Side-chain changes in a minibinder against a biotin attachment protein

The target was a biotin attachment protein from Bacteroidota, or possibly one domain of it.

Target sequence: MLHATAGAGPARRVDLTPRGGGPPLLNDVPIEWDIQPTGSRTFHVLAEGRSLTAELVEIDRAAKTVRLLVSGTEFTVQLKDRFDLLLEQMGMSGAGAKQLTELKAPMPGLVVGVRVEPGQHVLKGEPLLVLEAMKMENILKAPADATVKAIRVGLRDNVQKGQVLITF

Starting binder sequence: SLAAELAAAARWRRRLRGGFRGFERALRRAKRYERERAGPRVRRRLREIIQLETLLWLALAYVLLSVVPPQ

Predicted starting complex, target first:
């Protein structure tokens, strides 16, 4: 079973091989239409009394994306398996902080702001800490989605380059 | 030989591309062949073909539901 999305559109579960046989399922509901190839990259669709043509533009197996042209409109579909979804879920749950383990000071400076708390989930680009260096405020942002485990510094602390500031 | 391996893979690609309604049956048969009969090179090529055809049919189903929603 795979999940499919296109752009900001809804994610849907599609099951082409339902247990016990039978028609393909969408979100566990049988699909009554059919698709037949008409060429190497072209397909004829029979659905709900309509006849449509679809064309395959590109498949990227590594990225699991498929580009299609249907009735003059191009669609890019992203497909994810159970493992892909599990990895995303782990990244959102705090356990996925394995990609980002520490935020270190990029330069010496004074901590002039702390924008997060232990246990807080942050998204890529979210401000974490403000460091004053060379008479300028430098906002340190999350380089990836993560959950804050511990904050190793406080307001007005002086830090050195490479000093661990936050753990994830 | 390499020619025989490419011919076997091509036959499975045609079977997997045969139609939306027949895809489940073709997939089960291809996976059985992969497990029981295919040599290492054919097995690798067949896995790639299975993935490509699976992605194709899933994407077609998704887009068509966006274009022709069920009643």
């Amino acid at each position: 079973m795979l999940h499919a999305t296109a752009g900001a559109g809804p994610a849907r579960r599609v099951d082409l091989t339902p247990r016990g046989g039978g028609p393909p399922l969408l979100n566990d509901v049988p699909i009554e239409w059919d698709i037949q190839p008409t060429g190497s990259r072209t397909f004829h669709v029979l659905a709900e009394g309509r006849s449509l043509t679809a064309e395959l533009v590109e498949i990227d197996r590594a990225a699991k994306t498929v580009r299609l042209l249907v009735s003059g409109t191009e669609f890019t579909v992203q497909l994810k398996d159970r493992f892909d979804l599990l990895l995303e879920q782990m990244g959102m749950s705090g356990a996925g902080a394995k990609q980002l383990t520490e935020l270190k000071a990029p330069m010496p400076g004074l901590v002039v702001g702390v924008r997060v708390e232990p246990g807080q989930h942050v998204l890529k680009g979210e401000p974490l800490l403000v460091l004053e260096a060379m008479k300028m405020e430098n906002i340190l942002k999350a380089p990836a989605d993560a959950t804050v485990k511990a904050i190793r510094v406080g307001l007005r602390d002086n830090v050195q380059k490479g000093q661990v500031l936050i753990t994830f | 030989s390499l020619a025989a391996e490419l011919a076997a893979a091509a036959r499975w690609r045609r079977r997997l591309r045969g139609g939306f309604r027949g895809f489940e049956r073709a997939l089960r048969r291809a996976k059985r062949y992969e497990r029981e009969r295919a040599g290492p090179r054919v097995r690798r090529r067949l896995r790639e073909i299975i993935q490509l055809e699976t992605l194709l049919w899933l994407a077609l189903a998704y887009v068509l539901l966006s274009v022709v929603p069920p009643q």

All structures and outcomes here came from computed predictions of the interface, not from measurements.

The first variant combined Q51Y and W57V in the binder's third helix and was predicted to impair binding severely. In the starting design, Q51 hydrogen-bonded to target R61, and W57 lay against target I35 and F43. The variant could not be placed reliably on the target. Valine may have covered too little of that hydrophobic patch, or tyrosine may have fitted poorly beside the arginine, but the two effects were not separated. The start remained the running best.

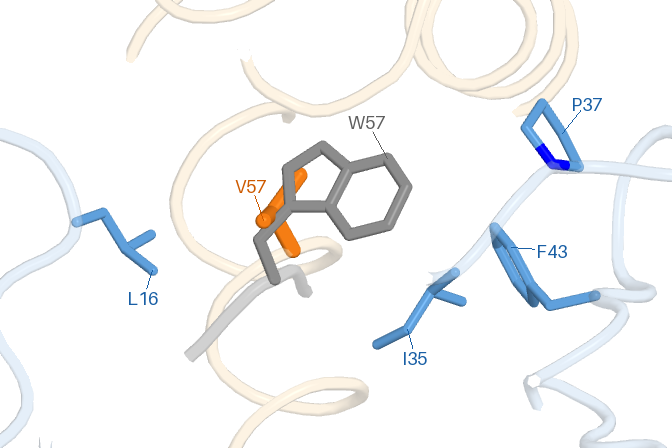
W57V near target L16, I35, P37 and F43, with the variant laid onto the earlier pose, the old side chain in gray, the new one in orange and target residues in blue. Each close-up shows one of several predicted models, with close polar atoms joined by dashes; some don't hold up in repeat predictions, and the text doesn't count them.

With L55F and A59M, also in the third helix, computed binding went far down. Binder L55 had touched target R61, K64 and L79, while A59 sat against target V66 and V77. No dependable binding arrangement emerged for the variant. Both replacements were larger, so crowding against the target's strands was a plausible cause, though either could have been responsible. The pair was dropped.

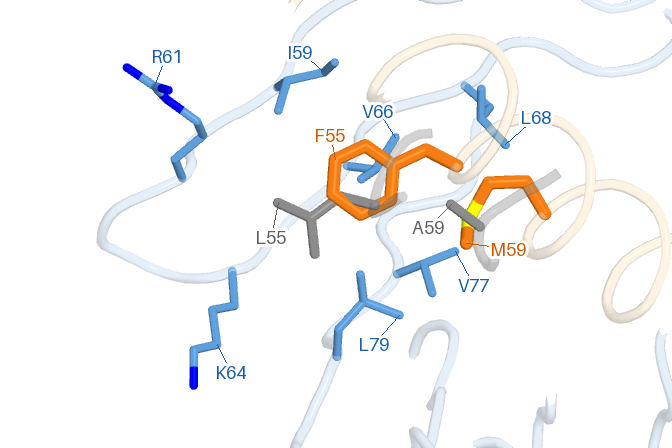
L55F and A59M among target R61, K64, V66, V77 and L79.

E24A, in the second helix, was predicted to be harmful and was not kept. The glutamate had rested on target T17, whereas the alanine touched target P24. Elsewhere, binder R28 reached target T17 and binder V67 gained a backbone hydrogen bond to target R50, but binder R17 lost target S40 and F43, and binder L60 lost target I35. These scattered differences suggested that the shorter side chain let the binder settle less favorably.

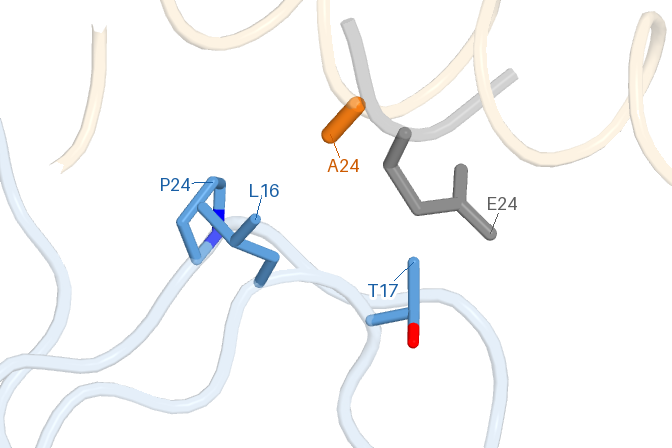
E24A beside target L16, T17 and P24.

The pairing of R21A and V67P was predicted to be strongly deleterious. From the second helix, R21 had hydrogen-bonded to the backbone of target I31, E32 and W33, while V67, at the end of the third helix, touched target F75. The modelled complex was too uncertain to read new contacts from. Alanine could not supply the arginine's side-chain bonds, and proline might have distorted the helix end, but neither explanation was isolated. Both changes were discarded.

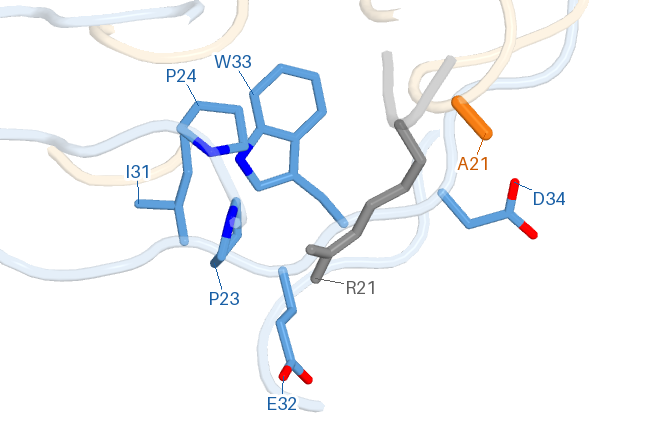
R21A near target I31, E32, W33 and D34.

Computed binding fell sharply with A61L, which was also rejected. This third-helix alanine had lain against target W33, and with leucine there the binder had no reliable placement. Although leucine generally suits aromatic neighbors, the helix probably passed too close to the tryptophan to accommodate much more than a methyl group.

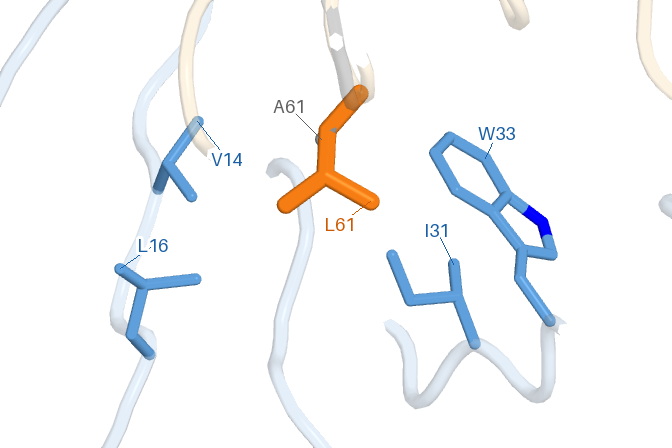
A61L among target V14, L16, I31 and W33.

A variant carrying W57M and L65W in the third helix was predicted to be very harmful, leaving the running best unchanged. Binder W57 had covered target I35 and F43, and L65 had met target R12, L26 and W33. The new contacts could not be established. Loss of the ring at position 57, excess bulk at 65, or both might have been the cause.

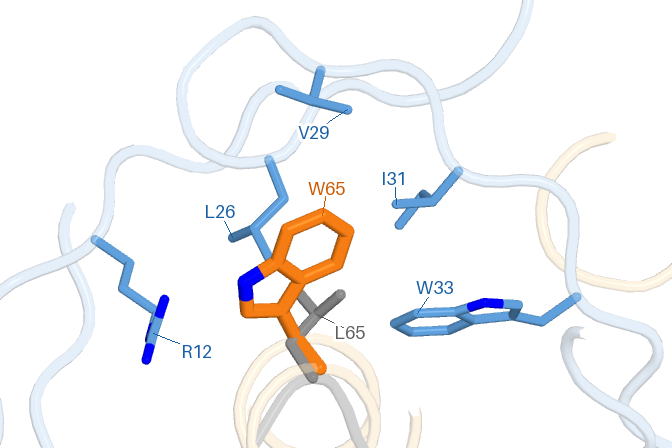
L65W near target R12, L26 and W33.

F20L, in the second helix, was predicted to be neutral. Leucine retained the contacts with target P24, W33 and I35, including the main-chain hydrogen bond to I35, while giving up those with target L16 and I31. A smaller hydrophobic side chain therefore seemed sufficient here. With no gain, the running best kept its phenylalanine.

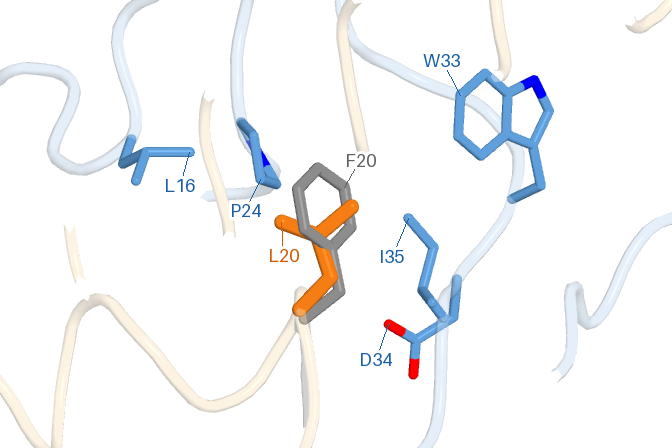
F20L with target L16, P24, W33 and I35, the old binder laid onto the new pose.

A59L was predicted to impair binding greatly and was set aside. The alanine had fitted against target V66 and V77, and the leucine variant yielded no trustworthy complex. This single change pointed to a tight space beneath the third helix. It also agreed with the earlier variant containing A59M, without revealing whether L55F had been tolerable.

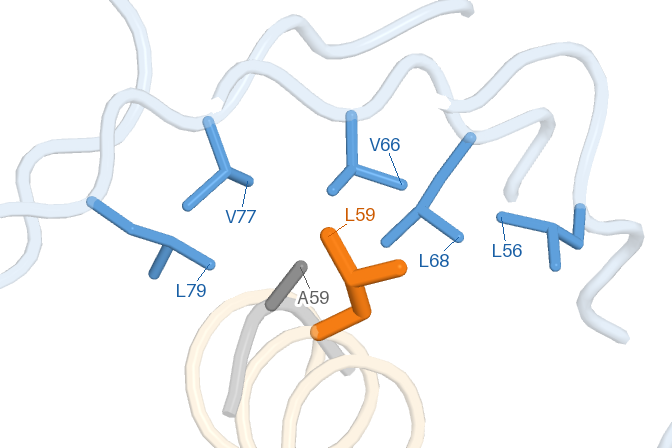
A59L among target L56, V66, L68, V77 and L79.

With L52E, in the third helix, computed binding went up. Like the leucine, the glutamate lay against target I59 and R61, but it also formed a salt bridge with R61. Its methylene groups apparently preserved the packing while its carboxylate complemented the positive charge. Farther away, binder V67 gained a backbone hydrogen bond to target R50. This variant became the running best.

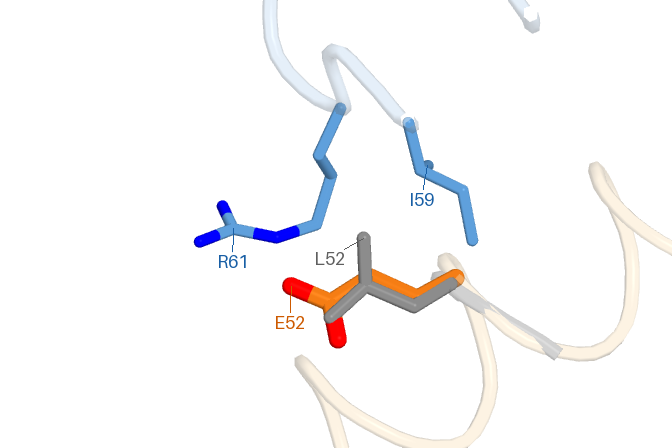
L52E beside target I59 and R61, the old binder laid onto the new pose.

L58A, made on that background, was predicted to be beneficial. The third-helix leucine had touched target L2, V14, L16 and L79, of which alanine retained only V14. Binder A61 also lost target W33, and binder L65 lost target R12. These losses did not explain the improvement, although the smaller residue may have relieved crowding. L58A joined L52E in the running best.

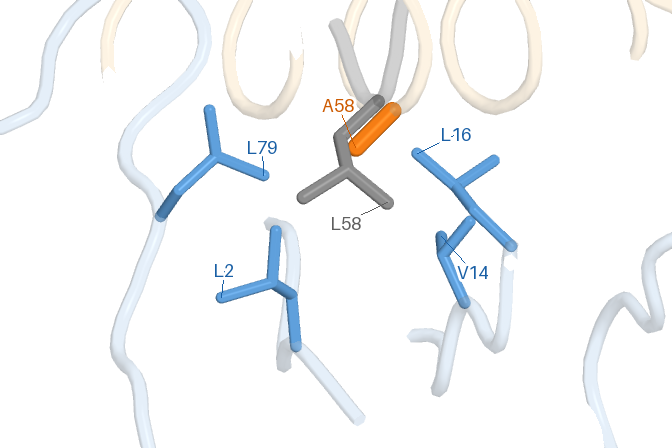
L58A among target L2, V14, L16 and L79.

Computed binding stayed about level with T54E. The threonine, in the third helix, had only grazed target L2 and L16. Glutamate made fuller contact with L16, while binder Q51 lost its contact with target M136. The exchange may have balanced out, and those nonpolar neighbors offered no partner for a charge. T54 was retained.

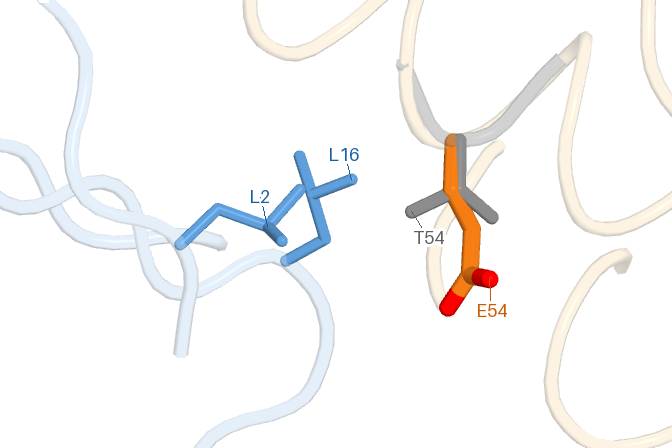
T54E beside target L2 and L16.

F20D was predicted to be highly deleterious and was not adopted. In the running best, F20 lay among target L16, P24, I31 and I35 and shared a main-chain hydrogen bond with I35. Aspartate merely brushed target P23 and P24. The neighboring binder R21 lost its bonds to target E32 and D34, and new contacts at binder L65 and V68 did not compensate. Taken with F20L, this suggested that the site needed hydrophobic bulk, aromatic or otherwise, and disfavored a short, charged group.

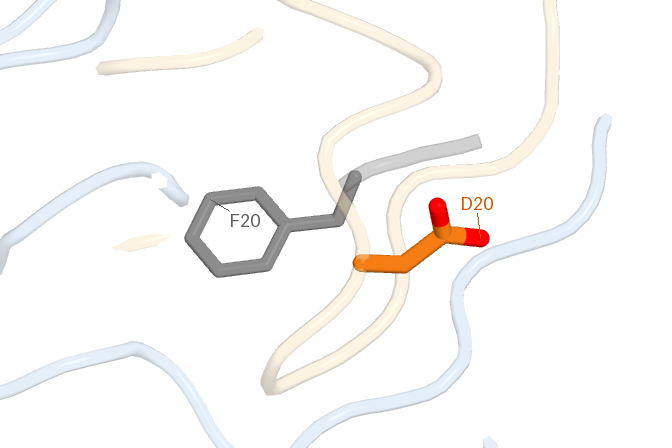
F20D, the old binder laid onto the new pose, with no target residue close enough to be drawn.

Together, K31R and L65S were predicted to improve binding. In the second helix, K31 had made no consistent contact, whereas arginine reached target K135. In the third, serine traded the leucine's packing against target L26 and W33 for a hydrogen bond to target R12. Binder P69 also gained target R50, while binder F20 and V68 lost target L16 and L52, respectively. A small hydroxyl group plausibly suited the target's arginine, but neither change could be credited alone. Both entered the running best.

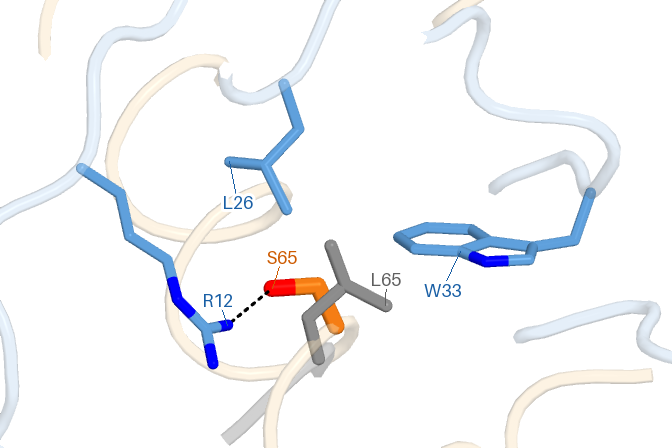
L65S near target R12, L26 and W33.

R17F, in the first helix, was predicted to be harmless but brought no gain. Arginine had hydrogen-bonded to the backbone of target S40 and leaned on target F43. Phenylalanine lost that bond and lay against target P37, S40 and F43. Binder W57 and L60 gained target P37 and I35, respectively, while binder P69 left target R50. Added nonpolar contact seemed to offset the losses, and R17 stayed.

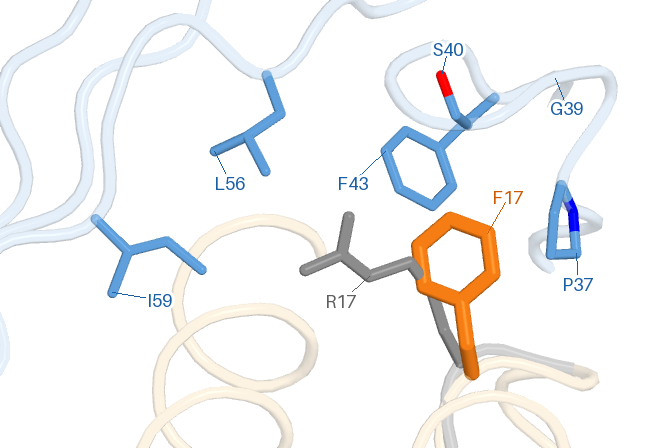
R17F beside target P37, S40 and F43.

At the adjacent position, G18W left computed binding essentially unchanged. Glycine had scarcely reached target P37, and even tryptophan only skimmed target Q36 and P37, although binder L60 gained target I35. The large ring probably lay mostly outside the interface, where it neither clashed nor contributed. It was not carried forward.

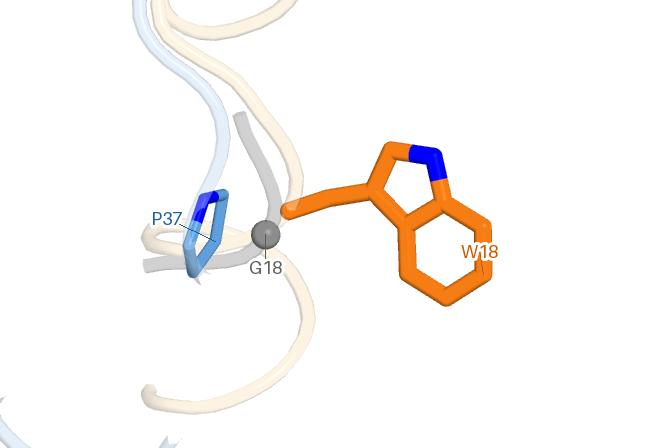
G18W near target P37.

The combination of R21E and L64A was predicted to be neutral. Glutamate gave up the arginine's hydrogen bonds along target I31 to D34 and placed a negative charge near that of D34. In the third helix, alanine kept the leucine's contacts with target W33 and V45 but lost I35 and V70. Meanwhile, binder F20 gained target L16 and W33, and binder L60 gained target I35. That repacking may have compensated, though the contacts did not fully explain the tolerance. Neither change was kept.

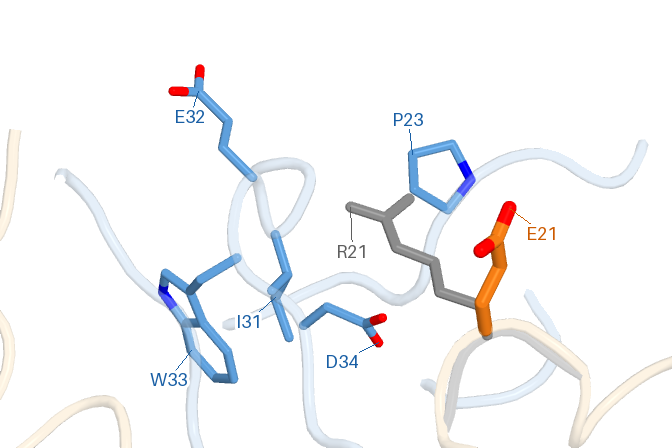
R21E near target I31, E32, W33 and D34.

E24Y was predicted neither to improve nor to impair binding, and the running best stood. Tyrosine preserved the glutamate's contact with target T17 and extended along the same loop to P18 and G21, while binder L60 again gained target I35. Since alanine had been harmful on the starting background, reaching T17 may have mattered more here than carrying a charge.

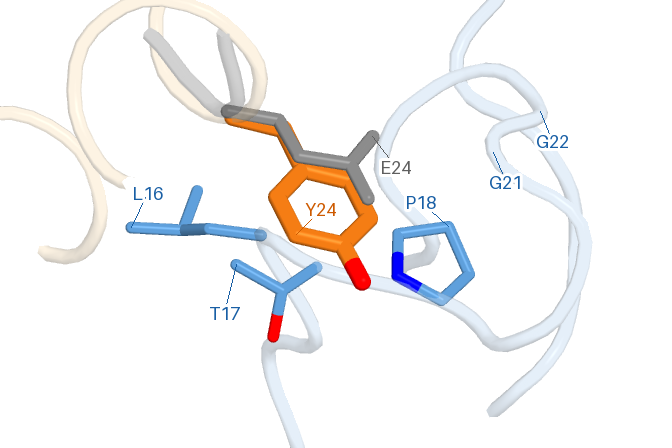
E24Y beside target T17, P18 and G21.

The best design overall carried K31R, L52E, L58A and L65S, and its computed binding was far above that of the start.

Final binder sequence: SLAAELAAAARWRRRLRGGFRGFERALRRARRYERERAGPRVRRRLREIIQEETLLWAALAYVLSSVVPPQ

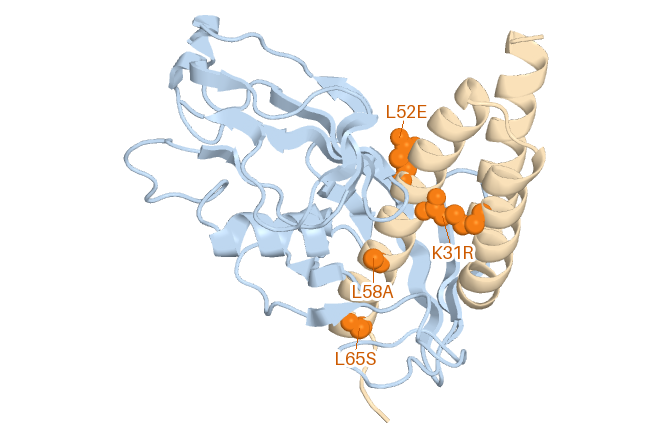
The whole final complex, with the target in pale blue, the binder in pale orange and the side chains that differ from the start as orange spheres.

The predictions favored a third helix that presented a closely fitted hydrophobic face to the target's strands. Binder L55, L56, W57, L60, Y62, V63 and L64 formed much of that face, covering target residues that included I35, F43, L68, V70, V77 and L79. None of those binder positions was changed alone, so their individual weights remained uncertain. Between them, small residues were preferred: alanine was predicted to bind better than leucine at each of positions 58, 59 and 61.

Around that core, the predictions favored polar groups matched to the target's charges. Glutamate at binder position 52 joined binder E48 in pairing with target R61, and binder R44 and R47 formed salt bridges with target E137 and E132. Serine at 65, bonded to target R12, was favored in combination with arginine at 31. On the second helix, position 20 called for a hydrophobic residue such as phenylalanine or leucine, and position 24 apparently for one long enough to reach target T17. Binder positions 17, 18 and 54 tolerated the replacements tried, as did 21 and 64 when changed together.

The clearest things to avoid, by these predictions, were added bulk at binder positions 59 and 61 and aspartate at 20. Replacing binder W57 or putting proline at 67 also warranted caution, although those changes appeared only in pairs, whose large predicted losses could not be assigned to either member.